Researcher: The target is a DUF5666 domain-containing protein from Pseudomonadota, and its site consists mostly of loops, with some helix and strand residues. The binder is an antibody Fv.

Target sequence: MSLRSTAILVAALAIAAGTATAWAHHGWSWAEAEQMQLRGVVKQVQIAPPHPWLDVQTADDGLWRVELGNPSQTQRAGFVEGSAKPGDAVVATGNRSQDRAEKRMKAVQISVGGKTYDIYPERIRR

Starting Fv: VH: QVQLQQSGAELVKPGASVKISCKASGYTFTYHAMNWVKQRPGKGLEWIGQINPGRGETNYNGKFKGKATLTADKSSSTAYMQFSSLTSEDSAVYFCARSYDDDSFFFDYWGQGTTLTVSS VL: DIQMTQTTSSLSASLGDRVSISCRASQDIDNMLNWYQQKPDGTVKLLIHYASYLQSGVPSRFSGSGFGTDYSLTITNLEQEDIATYFCQQSKEEPVTFGAGTKLEIK

Co-folded model of the target and the binder:
């Protein structure tokens, strides 16, 4: 590393700015850094590897694939078989695919059936 | 078809640095995390860390923090692992391995391995 | 860290045999358990993820099972190409960790 050379005495800085941003935010390789909220109706639910997911029908933006955490992470958040059913209203918060033609997001939080499930509590932005 | 092609074997002296490359092809490089794994002769495997090539974010096994540095170059679809202050304990075969994403640590494609030998 | 134990370091079997390779985790890993094959030339291939889900292209004579802390890989109708070392790996929590491996030889 790099930027911590002798100039450190003066900078202590660092570099900090760029690197601070990097270590403060975690994301998925395929998804955008900005979180968004998606609202719709559940069409289908699958609880299986590699990630449990929901298909969510939006009013005017088509059908989205909403991926949850890995099976263990999803279960530990309390989201299990029966937590969501086709026809349920749902709000998902997460990061959409970098490919804007792909209607796919990785959820960090999902609200359905009157309950909120924090899939990745550390990644939820306020 | 997914391929991970690693750079060739390295013979280096203690105290040196080395940079091992892993060139990916057959998939969208920024859609999958890249991992690095150490294998010493007759030993098991140790996960070194992971890089998210889309944004350059890294996550390390604490055992390798300060020892290994992971980077990626999106334009060449190549991941890199650099070691510094090498000792004989660093002599091993090193693999790059793709995972589905940063929370699904099953490694579905592996590079061929790079043998690193640290000797005086 | 979660320790993964494969108590059998090597085993020998005959062509056509059925063998099972055991893997134990130091704590419950919620079926977040993967199996890898490393051929004698050093190449590594994923066989099974999430305890029992077979990777595409892997022969159906390979299967995985287990629950909690105890997992196994079963190979039926052993073939010459199955000569390899088999590693388990947990992906429940970081750092992800591997068993020491079980070397399979065919008599």
């Amino acid at each position: 590393m790099s930027l911590r050379s002798t100039a450190i005495l003066v900078a202590a800085l660092a570099i900090a700015a760029g690197t601070a941003t990097a270590w403060a935010h975690h994301g998925w390789s395929w998804a955008e850094a900005e979180q968004m909220q998606l609202r719709g109706v559940v069409k289908q639910v699958q609880i299986a590897p590699p990630h449990p997911w929901l298909d969510v029908q939006t009013a005017d933006d088509g059908l989205w694939r909403v991926e949850l955490g890995n099976p263990s992470q999803t279960q530990r958040a309390g989201f299990v078989e029966g937590s969501a059913k086709p026809g349920d209203a749902v709000v998902a918060t997460g990061n959409r695919s970098q490919d804007r033609a792909e209607k796919r997001m990785k959820a960090v939080q999902i609200s359905v059936g009157g309950k909120t499930y924090d899939i990745y509590p550390e990644r939820i932005r306020r | 078809q997914v391929q991970l092609q690693q750079s060739g074997a390295e013979l280096v002296k203690p105290g040196a640095s080395v940079k091992i490359s892993c060139k990916a092809s057959g998939y969208t490089f920024t859609y999958h995390a890249m991992n690095w794994v150490k294998q010493r002769p007759g030993k098991g495997l140790e996960w070194i860390g992971q890089i998210n090539p889309g944004r350059g974010e890294t996550n390390y096994n604490g055992k390798f923090k300060g020892k290994a540095t992971l980077t990626a170059d999106k334009s060449s679809s190549t991941a890199y692992m650099q070691f510094s202050s090498l000792t004989s304990e660093d002599s091993a075969v090193y693999f790059c391995a793709r995972s589905y994403d940063d929370d699904s640590f099953f490694f579905d494609y592996w590079g061929q391995g790079t043998t690193l030998t640290v000797s005086s | 860290d979660i320790q993964m134990t494969q108590t059998t370091s090597s085993l020998s079997a005959s062509l056509g045999d059925r063998v099972s390779i055991s893997c134990r985790a130091s704590q419950d890993i919620d079926n977040m358990l993967n199996w890898y094959q490393q051929k004698p030339d050093g190449t590594v291939k994923l066989l099974i993820h999430y305890a029992s889900y077979l990777q595409s292209g892997v022969p159906s004579r390979f299967s995985g099972s287990g629950f909690g802390t105890d997992y196994s890989l079963t190979i039926t109708n052993l073939e010459q190409e199955d000569i390899a070392t088999y590693f388990c790996q947990q992906s429940k929590e970081e750092p992800v960790t591997f068993g020491a491996g079980t070397k399979l030889e065919i008599k």

How should I read the results?

Modeller: Every structure and effect on binding here is inferred by computation, and none is measured. H: and L: mark the binder's heavy and light chains, each numbered sequentially, and unprefixed residues belong to the target. Each candidate is built from and compared with the parent, the best design so far.

Researcher: What does H:Tyr100→Phe/L:Tyr50→Arg do?

Modeller: H:Tyr100, in CDR-H3, rests against Pro50 and His51, and L:Tyr50, in CDR-L2, against Pro49 and Pro71. The pair is strongly disfavored by the calculation, and no reliable pose emerges. Aromatic rings suit proline surfaces, so arginine may be a poor replacement, but the hydroxyl removed from H:Tyr100 could also matter.

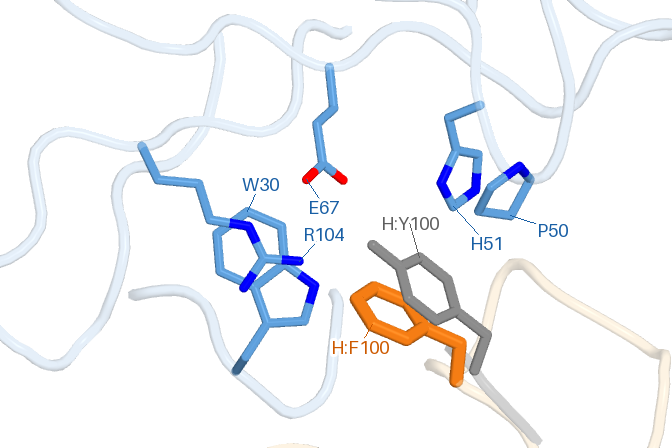
H:Tyr100→Phe laid onto the parent's pose, with the old side chain gray, the new one orange and target residues, including Pro50 and His51, blue. In every panel, a dashed line is a polar contact in that particular model; the discussion ignores those that don't recur across predictions.

Researcher: What about H:Thr30→Asn/H:Asp103→Leu?

Modeller: The backbone of H:Thr30, in CDR-H1, hydrogen-bonds to Ser29. H:Asp103, in CDR-H3, bonds to His51, Asn70 and Tyr120 and forms a salt bridge with Lys106. The calculation strongly disfavors this candidate, leaving its placement uncertain. Leucine cannot replace that carboxylate's polar network, the likelier cause, though the substitutions are not separated.

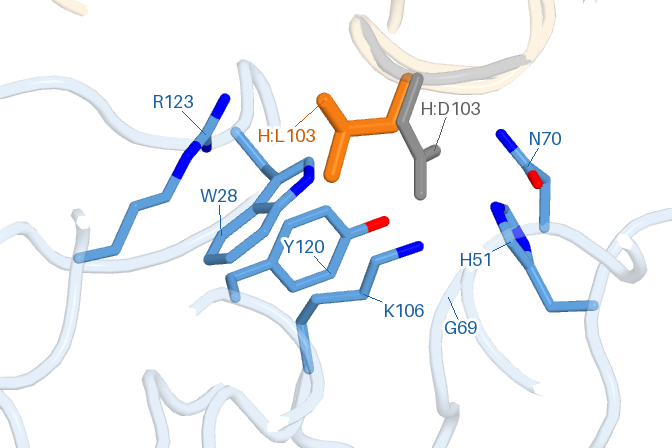
H:Asp103→Leu laid onto the parent's pose, with His51, Asn70, Lys106 and Tyr120.

Researcher: And H:His32→Arg?

Modeller: This CDR-H1 histidine only grazes Ser29. Arginine is favored by the calculation and enters the parent. It too just grazes Ser29, but H:Gln50 gains a hydrogen bond to His26 and H:Asp102 settles against Ser29, while L:His49 loses its packing with Pro49. The benefit may be indirect, since arginine's own contacts do not explain it.

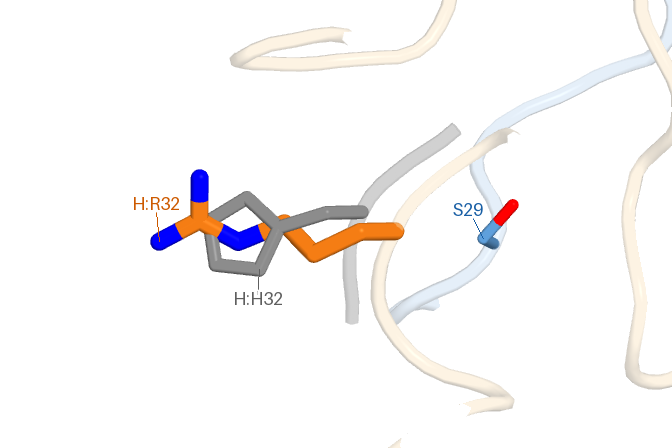
H:His32→Arg beside Ser29.

Researcher: How does H:Asn59→Glu/H:Tyr100→Ser fare?

Modeller: H:Asn59, in CDR-H2, hydrogen-bonds to His26, while H:Tyr100 covers Pro50 and His51. This combination is heavily disfavored. Glutamate merely brushes His25, serine holds no steady contact, and H:Asp101 loses its links to Trp30 and Lys106. Removing the ring plausibly leaves CDR-H3 less supported, although the lost His26 bond may contribute.

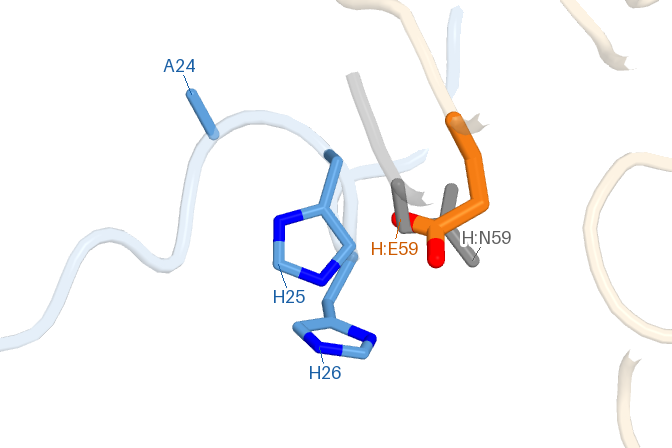
H:Asn59→Glu with Ala24, His25 and His26.

Researcher: What happens with H:Tyr31→Arg?

Modeller: In the parent, this CDR-H1 tyrosine lies against Trp30 and Gln98. The calculation disfavors the substitution. Arginine keeps the Trp30 contact and adds salt bridges to Asp99 and Glu102, but the Gln98 packing goes, as do the bonds from H:Gln50 to His26 and H:Asp101 to Trp30. Charged groups must shed water to pair, so the bridges may not repay those losses.

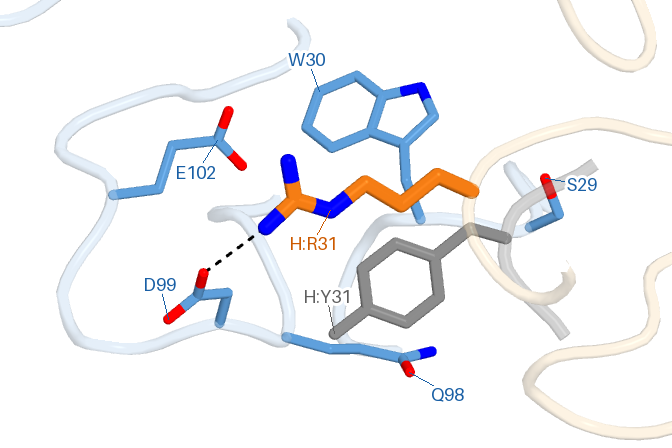
H:Tyr31→Arg with Trp30, Gln98, Asp99 and Glu102.

Researcher: What comes of H:Ser104→Gly/L:Asp28→His?

Modeller: H:Ser104, in CDR-H3, hydrogen-bonds to His51, whereas L:Asp28, in CDR-L1, has no stable target partner. Together the substitutions are strongly disfavored. Neither new residue engages the target steadily, and H:Asp101 loses its bridge to Lys106. Glycine removes a hydroxyl and may loosen the loop, though a light-chain effect cannot be excluded.

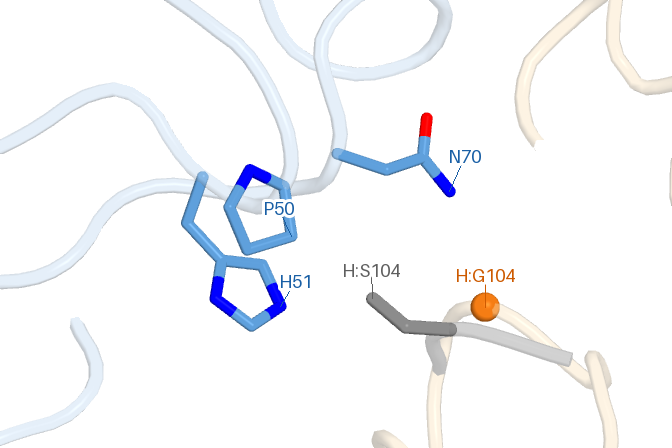
H:Ser104→Gly with Pro50, His51 and Asn70.

Researcher: And H:Asp101→Tyr?

Modeller: This CDR-H3 aspartate bonds to Trp30, touches His51 and pairs with Lys106, while sitting near the similarly charged Glu67. Tyrosine is strongly disfavored by the calculation, with no dependable pose. Any relief from repulsion is probably outweighed by losing the salt bridge and fitting a bulky ring among these neighbours.

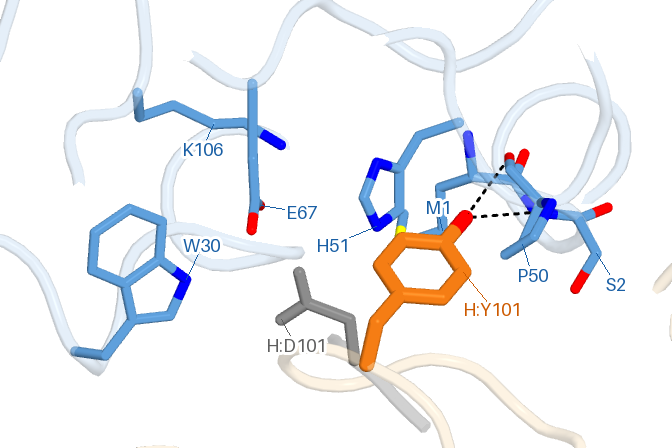
H:Asp101→Tyr with Trp30, His51, Glu67 and Lys106.

Researcher: What does H:Pro53→Leu change?

Modeller: The proline, in CDR-H2, makes only glancing contact with Ser29. Leucine is disfavored. The contacts stay the same and offer no explanation, though proline's rigid backbone may help shape the loop.

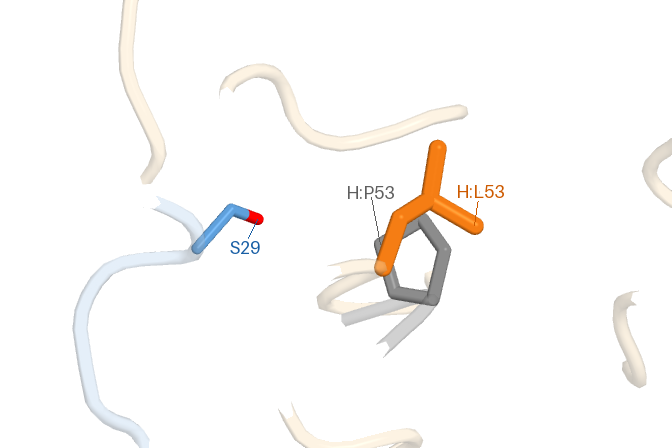
H:Pro53→Leu beside Ser29.

Researcher: How about H:Arg32→Ser/L:Glu94→Leu?

Modeller: H:Arg32 skims Ser29, and L:Glu94, in CDR-L3, skims Ala24. The calculation disfavors this candidate. Serine still just reaches Ser29, leucine finds no lasting contact, and the pose shifts, with H:Asp101 losing its bonds to Trp30 and Lys106. That fits an indirect positioning role for H:Arg32, but either substitution could be responsible.

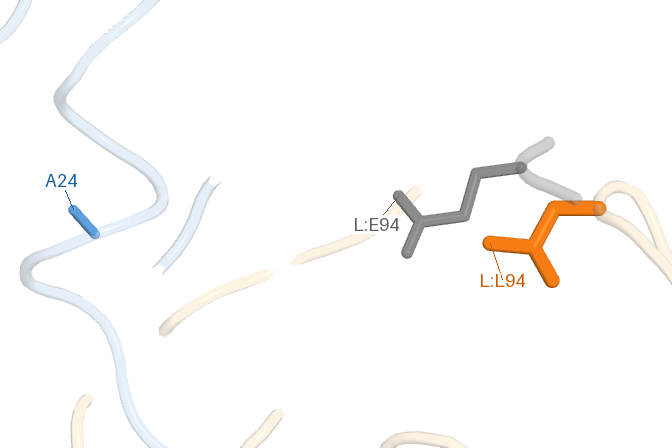
L:Glu94→Leu beside Ala24.

Researcher: What follows from H:Ser104→Asn/L:Lys92→Glu?

Modeller: H:Ser104 bonds to His51, and L:Lys92, in CDR-L3, lightly touches Ser72 and Arg76. The pair is favored by the calculation, and both carry forward. Asparagine hydrogen-bonds to the Pro50 backbone and lies against Asn70, while glutamate bonds to Ser72 and forms a salt bridge with Arg76. Reversing the charge beside an arginine plausibly helps, as may the amide's longer reach, but their shares are unknown.

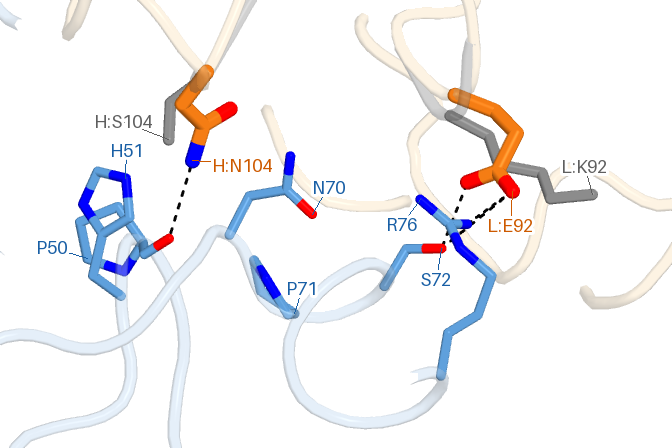
H:Ser104→Asn/L:Lys92→Glu with Pro50, Asn70, Ser72 and Arg76.

Researcher: And H:Asp103→Gly/L:Glu93→Asp?

Modeller: H:Asp103 now contacts Trp28 as well as His51, Asn70, Lys106 and Tyr120. L:Glu93, in CDR-L3, scarcely reaches Trp23. This candidate is disfavored by a wide margin. Glycine retains only a faint touch on Asn70, L:Asp93 has no steady partner, and H:Asp101 trades Trp30 and His51 for Gly27 and Ser29. As with leucine at H:103, losing the carboxylate's network is the likely cause, though again a second substitution is present.

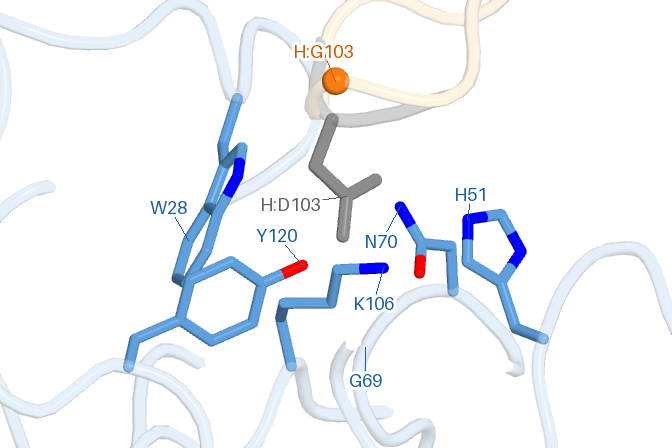
H:Asp103→Gly with Trp28, His51, Asn70, Lys106 and Tyr120.

Researcher: What is predicted for H:Asn59→Tyr?

Modeller: In this parent, the asparagine only brushes His25 and His26. The calculation disfavors tyrosine. Its ring meets His26 and it bonds to the Gly27 backbone, but H:Tyr100 and H:Asp101 stop packing against His51, and H:Asp101 loses its Trp30 bond. The local gain seems to come at the expense of CDR-H3's fit.

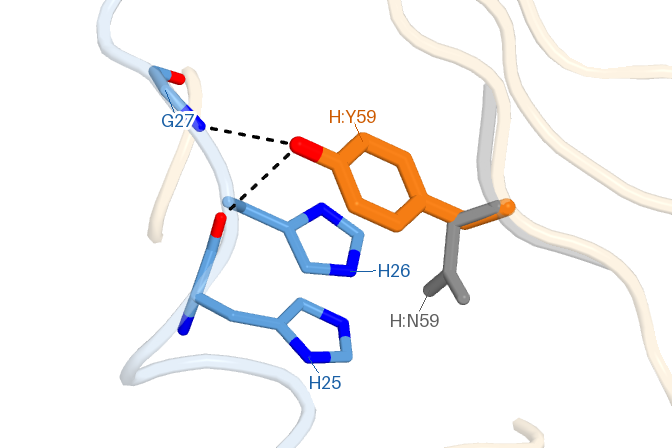
H:Asn59→Tyr with His25, His26 and Gly27, the parent laid onto the new pose.

Researcher: How does H:Asp101→Glu/L:Asp30→Ser compare?

Modeller: H:Asp101 engages Trp30, His51 and Lys106 near Glu67, and L:Asp30, in CDR-L1, touches and hydrogen-bonds to Ser72. This candidate is favored and becomes the parent. Glutamate keeps the Trp30 bond and Lys106 bridge, remains near Glu67, and packs against Trp28 instead of His51. Serine hardly touches Ser72. H:Tyr100 gains a bond to His51, while H:Asp103 loses some contacts, including its own His51 bond. A longer acid may fit better while preserving the charge, but neither substitution is tested alone.

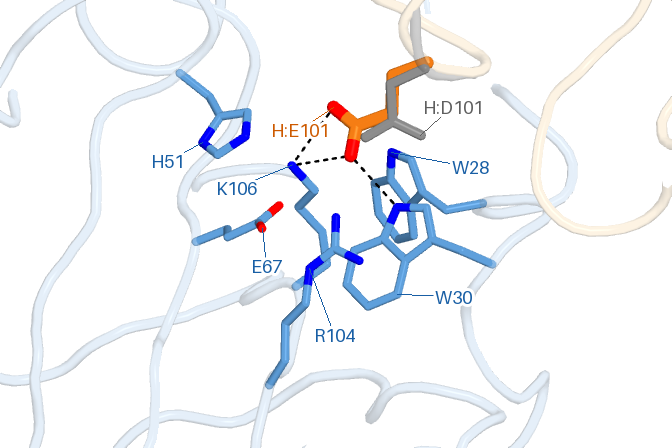
H:Asp101→Glu with Trp28, Trp30, His51, Glu67 and Lys106.

Researcher: What about H:Glu57→Tyr/L:His49→Val?

Modeller: H:Glu57, in CDR-H2, rests on His26, and the framework residue L:His49 grazes Pro49 and Pro50. The pair is disfavored by the calculation. Tyrosine keeps the His26 contact and valine packs against Pro49, but the pose moves. H:Tyr100 loses its His51 bond, H:Tyr31 its Gln98 packing and H:Asn52 its Ser29 packing. That rearrangement may cost more than the new contacts provide.

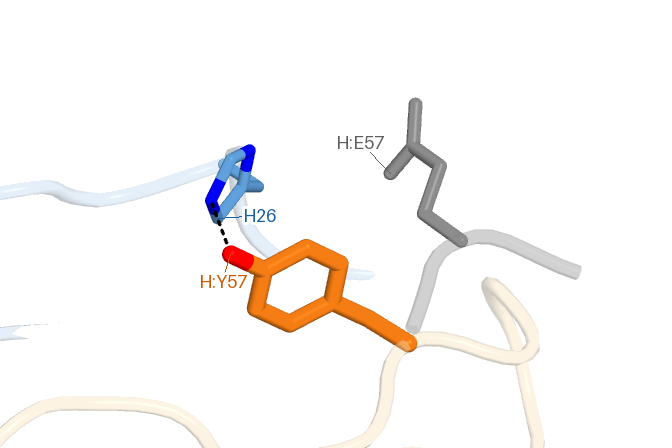
H:Glu57→Tyr beside His26.

Researcher: Which design is best overall?

Modeller: It carries H:His32→Arg/H:Asp101→Glu/H:Ser104→Asn/L:Asp30→Ser/L:Lys92→Glu. The calculation strongly favors it over the start, and its interface is confidently predicted.

Final Fv: VH: QVQLQQSGAELVKPGASVKISCKASGYTFTYRAMNWVKQRPGKGLEWIGQINPGRGETNYNGKFKGKATLTADKSSSTAYMQFSSLTSEDSAVYFCARSYEDDNFFFDYWGQGTTLTVSS VL: DIQMTQTTSSLSASLGDRVSISCRASQDISNMLNWYQQKPDGTVKLLIHYASYLQSGVPSRFSGSGFGTDYSLTITNLEQEDIATYFCQQSEEEPVTFGAGTKLEIK

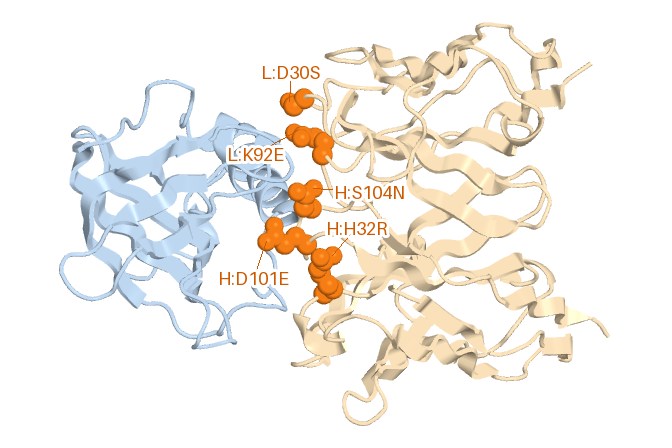
The whole final complex, with the target pale blue, the binder pale orange and side chains that differ from the start as orange spheres.

Researcher: What does this target want from a binder?

Modeller: The predictions favor an acidic, hydrogen-bonding CDR-H3: glutamate at H:101 for Trp28, Trp30 and Lys106, aspartate at H:103 for Trp28, Asn70 and Tyr120, and asparagine at H:104 for the Pro50 backbone. H:Asp102, never varied, bonds to Ser29. Around that centre they favor aromatic rings, with H:Tyr100 and L:Tyr50 on the proline-rich surface and H:Tyr31 on Trp30, plus an acid at L:92 facing Arg76. Arginine at H:32 appears to help indirectly. Several of these preferences rest on paired substitutions.

The predictions argue against replacing the CDR-H3 acids with hydrophobic residues, trimming that loop's contacting side chains to glycine, or exchanging the interface tyrosines for arginine. New peripheral contacts appear to be a poor trade when they disturb CDR-H3 around Trp30 and His51.